# Antibody edits at the surface of a Veillonella DUF370 protein

The target is a DUF370 domain-containing protein from Veillonella, and the sequence here may represent just one domain of it. The binding site spans strands, neighbouring helices and connecting loops, with many hydrophobic side chains among polar ones.

Target sequence: MYLDVGFGYKLAVNEIYALLPINILSVKNLALEKRKQGKMIRATKGRKGRSLLLLKNGMVCVSAYTTDEIVNNIHELNIVNRNGGKLDDE

The binder is an antibody Fv, made of heavy and light variable domains.

Starting antibody: VH: QVHLVQSGAEVKEPGSSVTVSCKASGGTFRRSVFSWVRQAPGQGLEWMGGIMVLFRFATSAQRFQGRVTFTADESTTTVYMDLSSLRSDDTAVYYCARSDDVPDKITGLHRPSGLDSWGQGTLVTVSS VL: EIVMTQSPATLSLSSGERATLSCRASRSVSKYLAWYQQKPGQAPRLLIYDASKRATGFSARFAGSGSGTEFTLTISSLQSEDSAIYYCQQYNLFLLWTFGQGTKVEIK

Modelled complex:
Amino acid sequence: MYLDVGFGYKLAVNEIYALLPINILSVKNLALEKRKQGKMIRATKGRKGRSLLLLKNGMVCVSAYTTDEIVNNIHELNIVNRNGGKLDDE
Amino acid sequence: QVHLVQSGAEVKEPGSSVTVSCKASGGTFRRSVFSWVRQAPGQGLEWMGGIMVLFRFATSAQRFQGRVTFTADESTTTVYMDLSSLRSDDTAVYYCARSDDVPDKITGLHRPSGLDSWGQGTLVTVSS
Amino acid sequence: EIVMTQSPATLSLSSGERATLSCRASRSVSKYLAWYQQKPGQAPRLLIYDASKRATGFSARFAGSGSGTEFTLTISSLQSEDSAIYYCQQYNLFLLWTFGQGTKVEIK
Repeated sequence: MYLDVGFGYKLAVNEIYALLPINILSVKNLALEKRKQGKMIRATKGRKGRSLLLLKNGMVCVSAYTTDEIVNNIHELNIVNRNGGKLDDE
Repeated sequence: QVHLVQSGAEVKEPGSSVTVSCKASGGTFRRSVFSWVRQAPGQGLEWMGGIMVLFRFATSAQRFQGRVTFTADESTTTVYMDLSSLRSDDTAVYYCARSDDVPDKITGLHRPSGLDSWGQGTLVTVSS
Repeated sequence: EIVMTQSPATLSLSSGERATLSCRASRSVSKYLAWYQQKPGQAPRLLIYDASKRATGFSARFAGSGSGTEFTLTISSLQSEDSAIYYCQQYNLFLLWTFGQGTKVEIK
């Protein structure tokens, strides 16, 4: 199941560990550090980054979607996937 | 069960720095989020900041930015708080506390739970 | 910053009475709210997490409720060992957490 993170970039939902707002200085510094290490996916196409996705493999992805937009997009995927029939929800 | 043991009490001069250590045993150190919380005499709890060990990602409350550093050493399962430019109003008990992180059942995104393990506290006294 | 405001500041009740403690957030924190109990000279203990889930080791007399901006901790039959300061804390975002100022519960 794949999440749109902007500009045609897609991530497998199960590869996403956590989500941080990028307007916090420490989150910006994390992104810069990961970029220097070659561990950053840039899904912004030159637009302002709004969120940082922490990936299970230790990489990060910077998205132009806000954290609220990412959460909402995951909820939308879950609705579509439940209608398609196999989401294991309680 | 996770147990947190902190370094001993310290008496400091204004303008100096302090390092408080917090050794964790039990549980999974790497998948832990550690917080530092202080409590001045007769006052409430104040969140100072913390660290996500897995990503070596630390952040602090704005009032401490520039003065505090949080680090983790996986080989010793120890987290550290370094607070610089000490003032008399930094006199407090400093706690380390841990939360596990859990995947949200709806989104699958990991998020912290409550702070379920606390160290014994470390009194730091800054002379006036 | 999400400000957490607790009321009342002090709650003085007789043994056996019902205590009701309130916690209000300046913005929605969804269900991501914890309550802690702290007795004199001790570290805080996690009491309630995710607004309503009771931590191991606490009696069913403790119940948390609420979501969004309004939260309540209820102690259904106050015992002498429940005399403590109770703090609420939001954790809606990683590492951007805040505590309320506390409610002191006393037995008359």

Numbering is sequential along each chain and follows no antibody scheme. Antibody residues are labelled heavy or light; all others belong to the target. Every structure, and every gain, loss or neutral effect described here, is computed rather than measured.

In the starting model, heavy CDR-H2 lies against target Tyr17, Leu54 and the helix carrying Ser26 to Leu30. Heavy CDR-H3 reaches from target Ile16 and Tyr17 to the helix bearing Ile74 and Asn78, while light CDR-L3 meets target Ala18, Leu20 and Ile24. Each mutant is built on, and compared with, the best design so far, called the reference.

## 1. Heavy Phe57Tyr

Heavy Phe57Tyr, in CDR-H2, leaves predicted affinity essentially unchanged. Either ring rests against target Leu20, Ser26, Val27 and Leu30. The tyrosine adds a hydrogen bond to target Ser26, but heavy Thr59 loses its own bond to that serine, so the gain may be only an exchange. The starting antibody remains the reference.

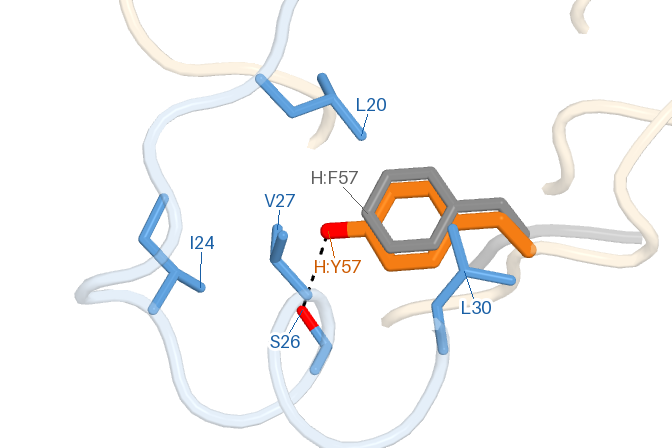
Heavy Phe57Tyr beside target Leu20, Ser26, Val27 and Leu30, with the old side chain gray, the new one orange and target residues blue. Each close-up shows one of several predicted models, with close polar atoms joined by dashes; some don't hold up in repeat predictions, and the text doesn't count them.

## 2. Light Leu96Tyr

With light Leu96Tyr, in CDR-L3, the modelled interface holds level. The leucine touches target Ile24, whereas the tyrosine finds no lasting partner. That hydrophobic contact appears to contribute little, and the edit is not kept.

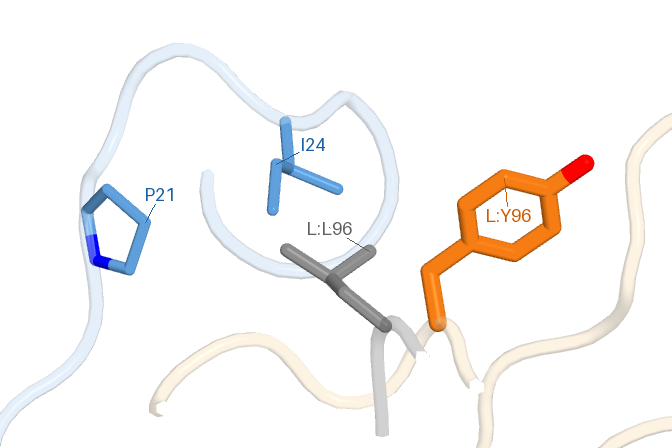
Light Leu96Tyr near target Pro21 and Ile24.

## 3. Heavy Arg31Met/Leu109Trp and light Phe94Trp

Heavy Arg31Met/Leu109Trp with light Phe94Trp is predicted to destabilize the complex. In CDR-H3, heavy Leu109 nestles among target Ile16, Leu19 and Ile74. Tryptophan keeps Ile16 but shifts toward target Leu3 and Val13, hydrogen bonding to the latter's backbone.

In CDR-H1, heavy Met31 lies against target Tyr17 and bonds to it through its own backbone, where arginine only grazed it. Heavy Asp101 loses its hydrogen bond to that tyrosine, and light Trp94 retains target Ala18 and Leu20. A poor fit for the bulky heavy Trp109 is plausible, but the edits are not separated, and all are dropped.

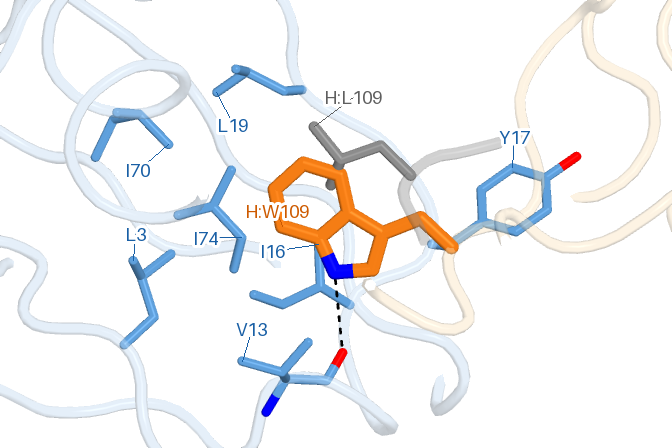
Heavy Leu109Trp among target Leu3, Val13, Ile16, Leu19 and Ile74.

## 4. Heavy Arg31Phe

Predicted affinity is about the same with heavy Arg31Phe. Like methionine, phenylalanine gains side-chain contact and a backbone hydrogen bond with target Tyr17. However, heavy Phe55 leaves that tyrosine for target Lys34 and Val60, and heavy Thr59 releases target Ser26. Gains and losses may cancel, and the reference stands.

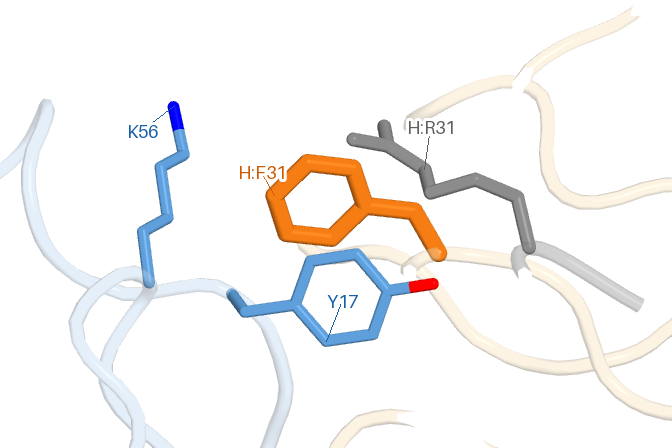
Heavy Arg31Phe with target Tyr17 and Lys56.

## 5. Heavy Ala58Val/Thr107Ser/Leu109Phe

The modelled interface deteriorates with heavy Ala58Val/Thr107Ser/Leu109Phe. Heavy position 58 only brushes target Ser26, before and after. Serine at heavy 107 lacks threonine's methyl group and nearly loses target Ile74, while heavy Phe109 keeps target Ile16 and Leu19 but trades Ile74 for Ile70.

Both CDR-H3 edits thus uncover target Ile74, which may outweigh new contacts from light Leu95 to target Pro21 and Ile24. No single edit can be blamed, and none is retained.

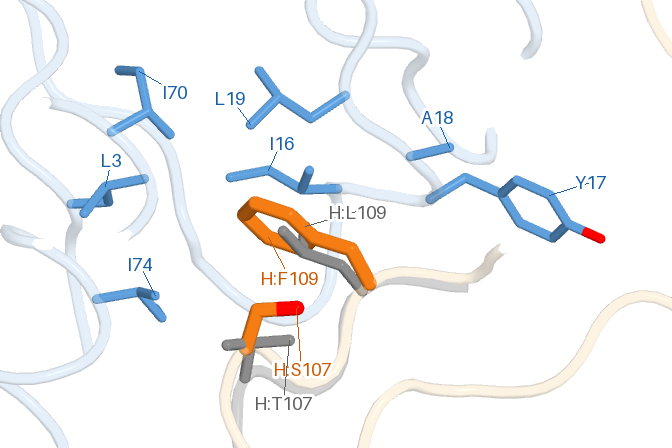
Heavy Leu109Phe and Thr107Ser near target Ile16, Leu19, Ile70 and Ile74.

## 6. Heavy Gly108Ile

Heavy Gly108Ile lowers predicted affinity. The glycine, in CDR-H3, scarcely reaches target Ile16, and the isoleucine settles against target Val13. That added hydrophobic contact does not explain the decline. Glycine permits backbone angles that a beta-branched residue resists, so the loop may need it here, and it stays.

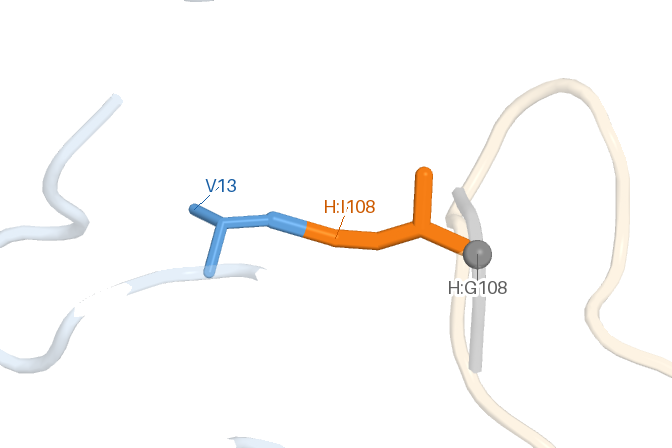
Heavy Gly108Ile next to target Val13.

## 7. Heavy Ile106Asn

Heavy Ile106Asn is predicted to have little effect on the complex. Asparagine gives up isoleucine's contact with target His75, but the backbone hydrogen bond to target Asn78 survives. This CDR-H3 position may contribute more through its main chain than its side chain. The reference is unchanged.

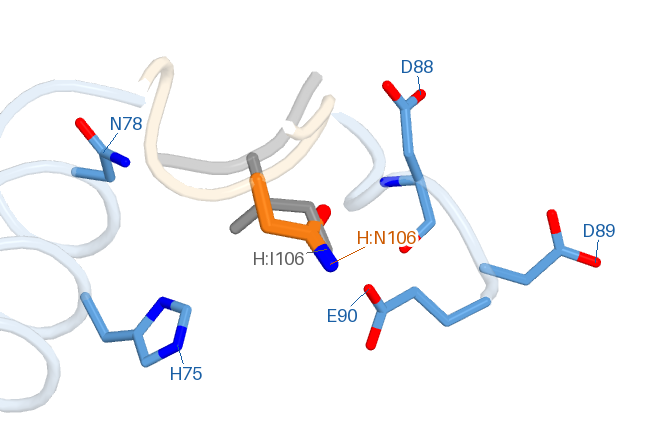
Heavy Ile106Asn with target His75, Asn78, Asp88, Asp89 and Glu90.

## 8. Heavy Phe57Leu/Lys105Phe/Thr107Phe

For heavy Phe57Leu/Lys105Phe/Thr107Phe, predicted affinity is far lower. Heavy Leu57 holds target Leu20 and Ser26 but loses Val27 and Leu30. Heavy Lys105 had fleeting contact with the acidic target Asp89 and Glu90, and its uncharged replacement has no steady partner. Heavy Phe107 covers target His75 as well as Ile74, while heavy Leu109 slips off target Leu19.

New contacts from heavy Ala58 to target Ser26 and from light Leu93 to target Thr67 do not rescue the mutant, which is discarded. Lost packing, lost charge attraction or a distorted CDR-H3 could each contribute.

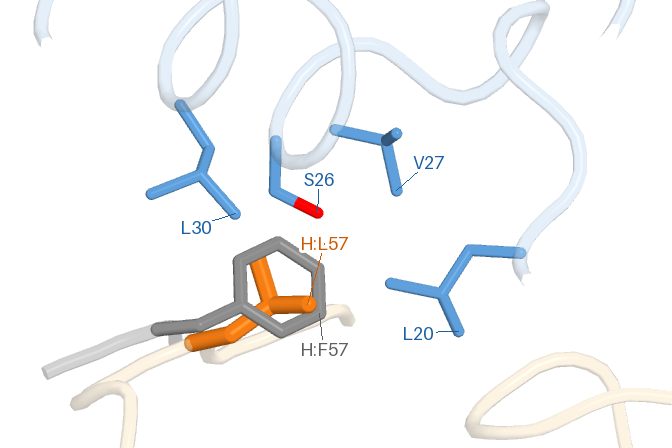
Heavy Phe57Leu facing target Leu20, Ser26, Val27 and Leu30.

## 9. Heavy Phe57Leu

On its own, heavy Phe57Leu leaves the modelled interface about as good as the reference. Leucine keeps target Ser26 and Leu30 while losing Leu20 and Val27. Perhaps in compensation, heavy Met52 reaches target Tyr17 and the backbone of heavy Ala58 bonds to target Ser26.

The previous mutant's large loss therefore probably stems from its CDR-H3 edits, or from the combination. Phenylalanine stays at heavy 57.

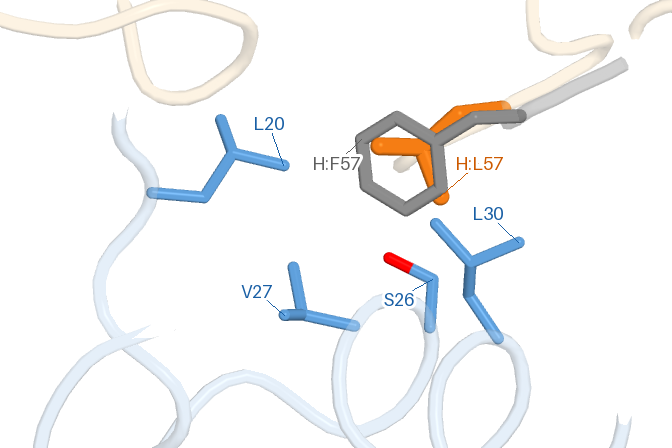
Heavy Phe57Leu as a single edit, with target Leu20, Ser26, Val27 and Leu30.

## 10. Heavy Phe55Trp

Heavy Phe55Trp, in CDR-H2, is predicted to stabilize the complex. Phenylalanine lies against target Tyr17, Leu54 and Gly58. Tryptophan keeps these and extends to target Lys34, Leu55 and Val60, although heavy Met52 loses target Leu54.

The larger ring system seems to fill a broad, mostly nonpolar patch between the strands and a helix. Even lysine can suit such a ring, since much of its side chain is hydrocarbon. This mutant becomes the reference.

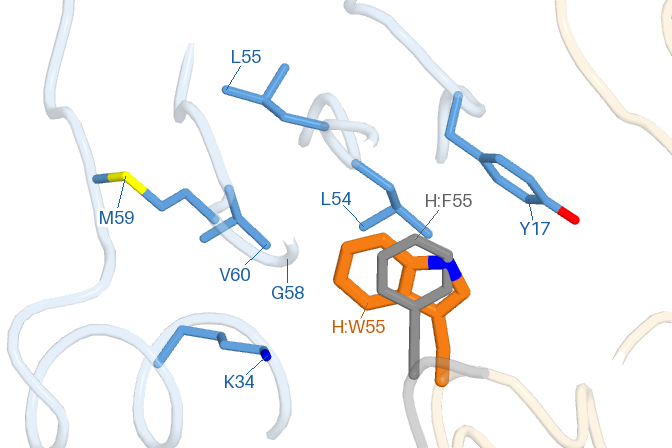
Heavy Phe55Trp among target Tyr17, Lys34, Leu54, Leu55, Gly58 and Val60.

## 11. Heavy Arg56Gly/Asp101Met/His110Gln

The modelled interface improves with heavy Arg56Gly/Asp101Met/His110Gln. Heavy position 56 has no steady target contact in either form. In CDR-H3, heavy Met101 stays against target Tyr17 without aspartate's hydrogen bond. Heavy Gln110 also lies against it and keeps the backbone-to-backbone bond, but drops histidine's extra bond to the tyrosine's backbone. Heavy Thr107 gains target Val71, while heavy Trp55 loses target Leu55 and heavy Leu109 loses target Leu19.

Burying a charge costs favourable interactions with water, so neutral methionine may suit the tyrosine better despite the lost bond. The credit cannot be divided, and all three edits enter the reference.

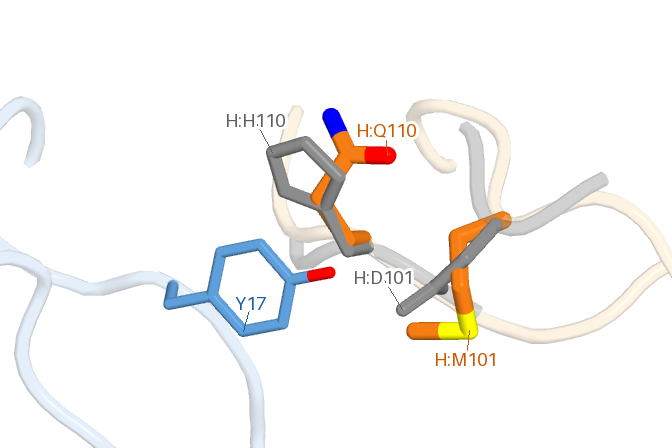
Heavy His110Gln and Asp101Met around target Tyr17.

## 12. Heavy Arg31Lys

Heavy Arg31Lys makes no appreciable difference to predicted affinity. Neither side chain holds the target steadily in this background, and the positive charge is conserved. Heavy Met52 regains target Leu54 without evident benefit, so the edit is left out.

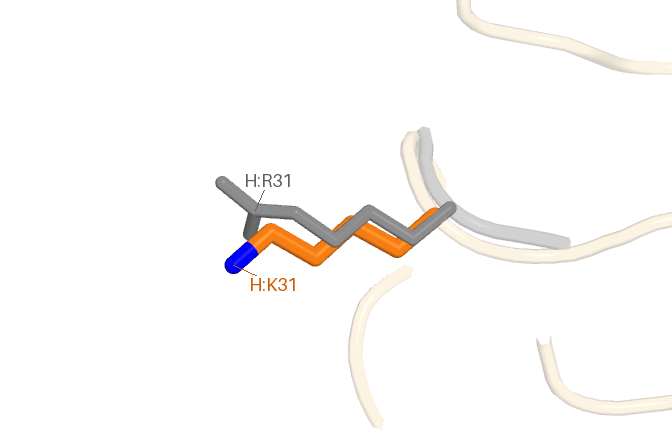
Heavy Arg31Lys, with no target residue close enough to be drawn.

## 13. Heavy Trp55Leu

Heavy Trp55Leu is predicted to destabilize the complex severely. Where tryptophan spans target Tyr17, Lys34, Leu54, Gly58 and Val60, leucine reaches only Leu54. Together with the earlier gain over phenylalanine, this suggests that the patch rewards a wide, flat side chain and that hydrophobicity alone is insufficient. Tryptophan is retained.

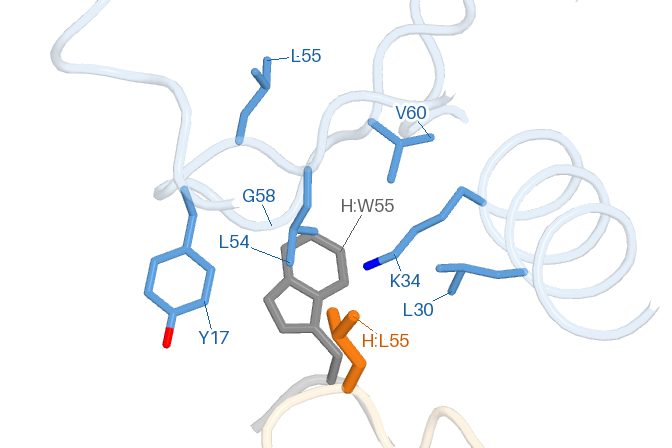
Heavy Trp55Leu with target Tyr17, Lys34, Leu54, Gly58 and Val60.

## 14. Light Phe94Tyr

With light Phe94Tyr, predicted affinity stays close to that of the reference. The phenylalanine, in CDR-L3, now touches target Leu20, whereas tyrosine lies against target Leu19, Pro21, Thr67 and Val71. The wider contact brings no clear gain, possibly because a hydroxyl is costly to bury there. The edit is not adopted.

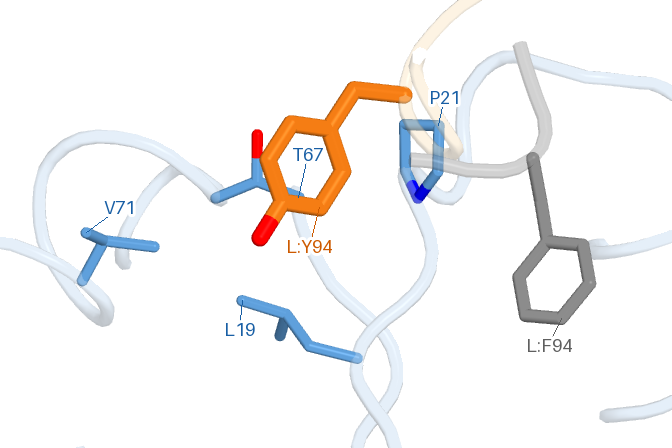
Light Phe94Tyr near target Leu19, Pro21, Thr67 and Val71, with the old binder laid onto the new pose.

## 15. Light Leu95Ile

The modelled interface neither improves nor deteriorates appreciably with light Leu95Ile. Leucine meets target Pro21, and isoleucine meets target Ile24 instead. One small nonpolar contact seems to be worth about as much as the other, and the reference carries on.

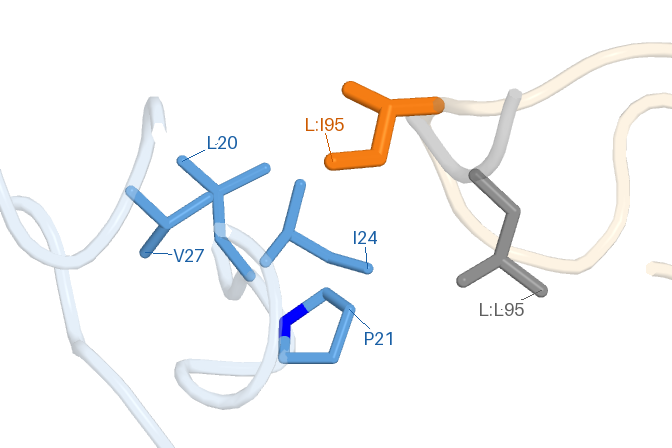
Light Leu95Ile beside target Leu20, Pro21, Ile24 and Val27.

## 16. Heavy Met101Asp/Gln110His and light Leu96Ser

Predicted affinity is lower for heavy Met101Asp/Gln110His with light Leu96Ser. The heavy edits restore the original residues and their extra hydrogen bonds to target Tyr17. Heavy Trp55 recovers target Leu55, heavy Leu109 recovers target Leu19, and heavy Thr107 loses target Val71. Light position 96 has no steady target contact before or after.

Since heavy Gly56 is still present, the result suggests that the Met101/Gln110 pair contributed to the earlier gain. The serine could act indirectly, however, so this remains an inference. The mutant is set aside.

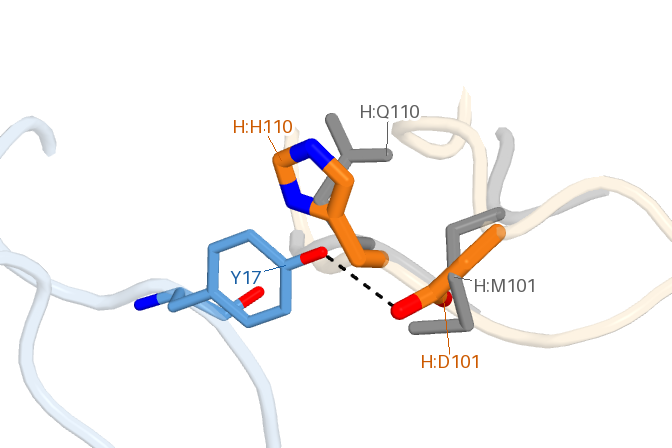
Heavy Gln110His and Met101Asp around target Tyr17.

## 17. Light Leu93Val

Light Leu93Val, in CDR-L3, is predicted to be roughly neutral. Leucine has no steady target contact, and valine only skims target Pro21 and Ile24. Such glancing contact probably buries too little surface to matter, and the edit is not kept.

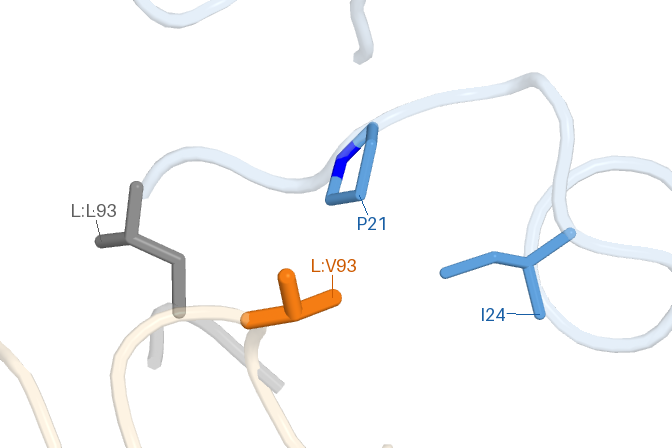
Light Leu93Val near target Pro21 and Ile24.

## 18. Light Leu93Pro

Predicted affinity is higher with light Leu93Pro. Proline itself just grazes target Leu20 and Pro21, but neighbouring light Phe94 gains target Leu19, Thr67 and Val71. Proline restricts the backbone and may hold CDR-L3 in a shape that presents this ring well, which valine apparently does not. Light Tyr94 reached the same surface without benefit, so those contacts alone may not explain the gain. This mutant becomes the reference.

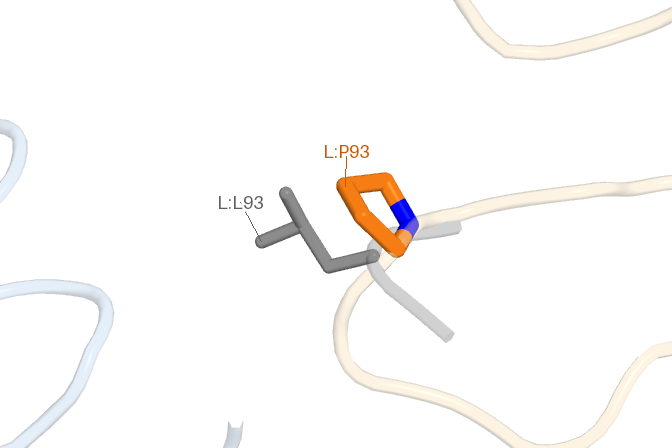
Light Leu93Pro, with no target residue close enough to be drawn.

## The resulting antibody

The best design carries heavy Phe55Trp/Arg56Gly/Asp101Met/His110Gln and light Leu93Pro. Its predicted affinity is far higher than the starting antibody's, and its interface is modelled with confidence, though whether it really binds is unknown.

Final antibody: VH: QVHLVQSGAEVKEPGSSVTVSCKASGGTFRRSVFSWVRQAPGQGLEWMGGIMVLWGFATSAQRFQGRVTFTADESTTTVYMDLSSLRSDDTAVYYCARSDMVPDKITGLQRPSGLDSWGQGTLVTVSS VL: EIVMTQSPATLSLSSGERATLSCRASRSVSKYLAWYQQKPGQAPRLLIYDASKRATGFSARFAGSGSGTEFTLTISSLQSEDSAIYYCQQYNPFLLWTFGQGTKVEIK

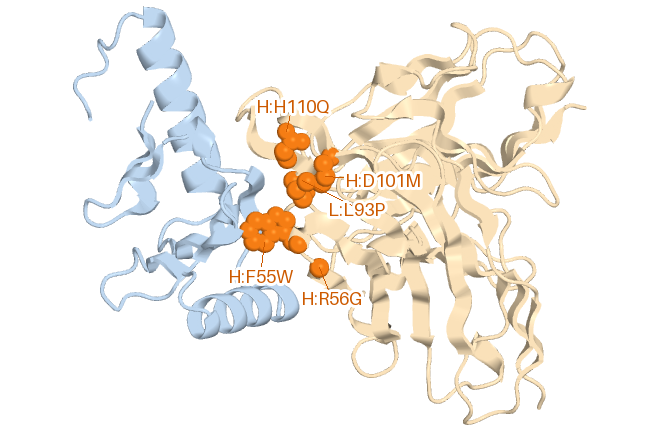
The whole final complex, with the target pale blue, the antibody pale orange and side chains that differ from the start as orange spheres.

## What this target wants from a binder

The predictions most clearly favour a large aromatic at heavy 55, covering target Tyr17, Lys34, Leu54, Gly58 and Val60. Tryptophan outperforms phenylalanine, and leucine is strongly disfavoured.

Target Tyr17 is the hub, also met by heavy Leu54, Met101 and Gln110. The models favour neutral packing around it, with the backbone bond from heavy 110 preserved, although methionine and glutamine were never tested separately.

In CDR-H3, they favour keeping heavy Gly108, with heavy Thr107 and Leu109 against target Ile74 and the backbone of heavy 106 bonded to target Asn78. In CDR-L3, they favour light Pro93 beside an aromatic at light 94 that meets target Leu19, Pro21, Thr67 and Val71. Heavy 57 accepts phenylalanine, tyrosine or leucine against the helix bearing target Ser26, and heavy 31 and light 95 and 96 tolerate the single edits tried.

The predictions argue against bulk in the CDR-H3 stretch from heavy 107 to 109, though only the glycine was edited alone. They also caution against adding contacts or hydrogen bonds for their own sake, since these often leave the modelled interface no better.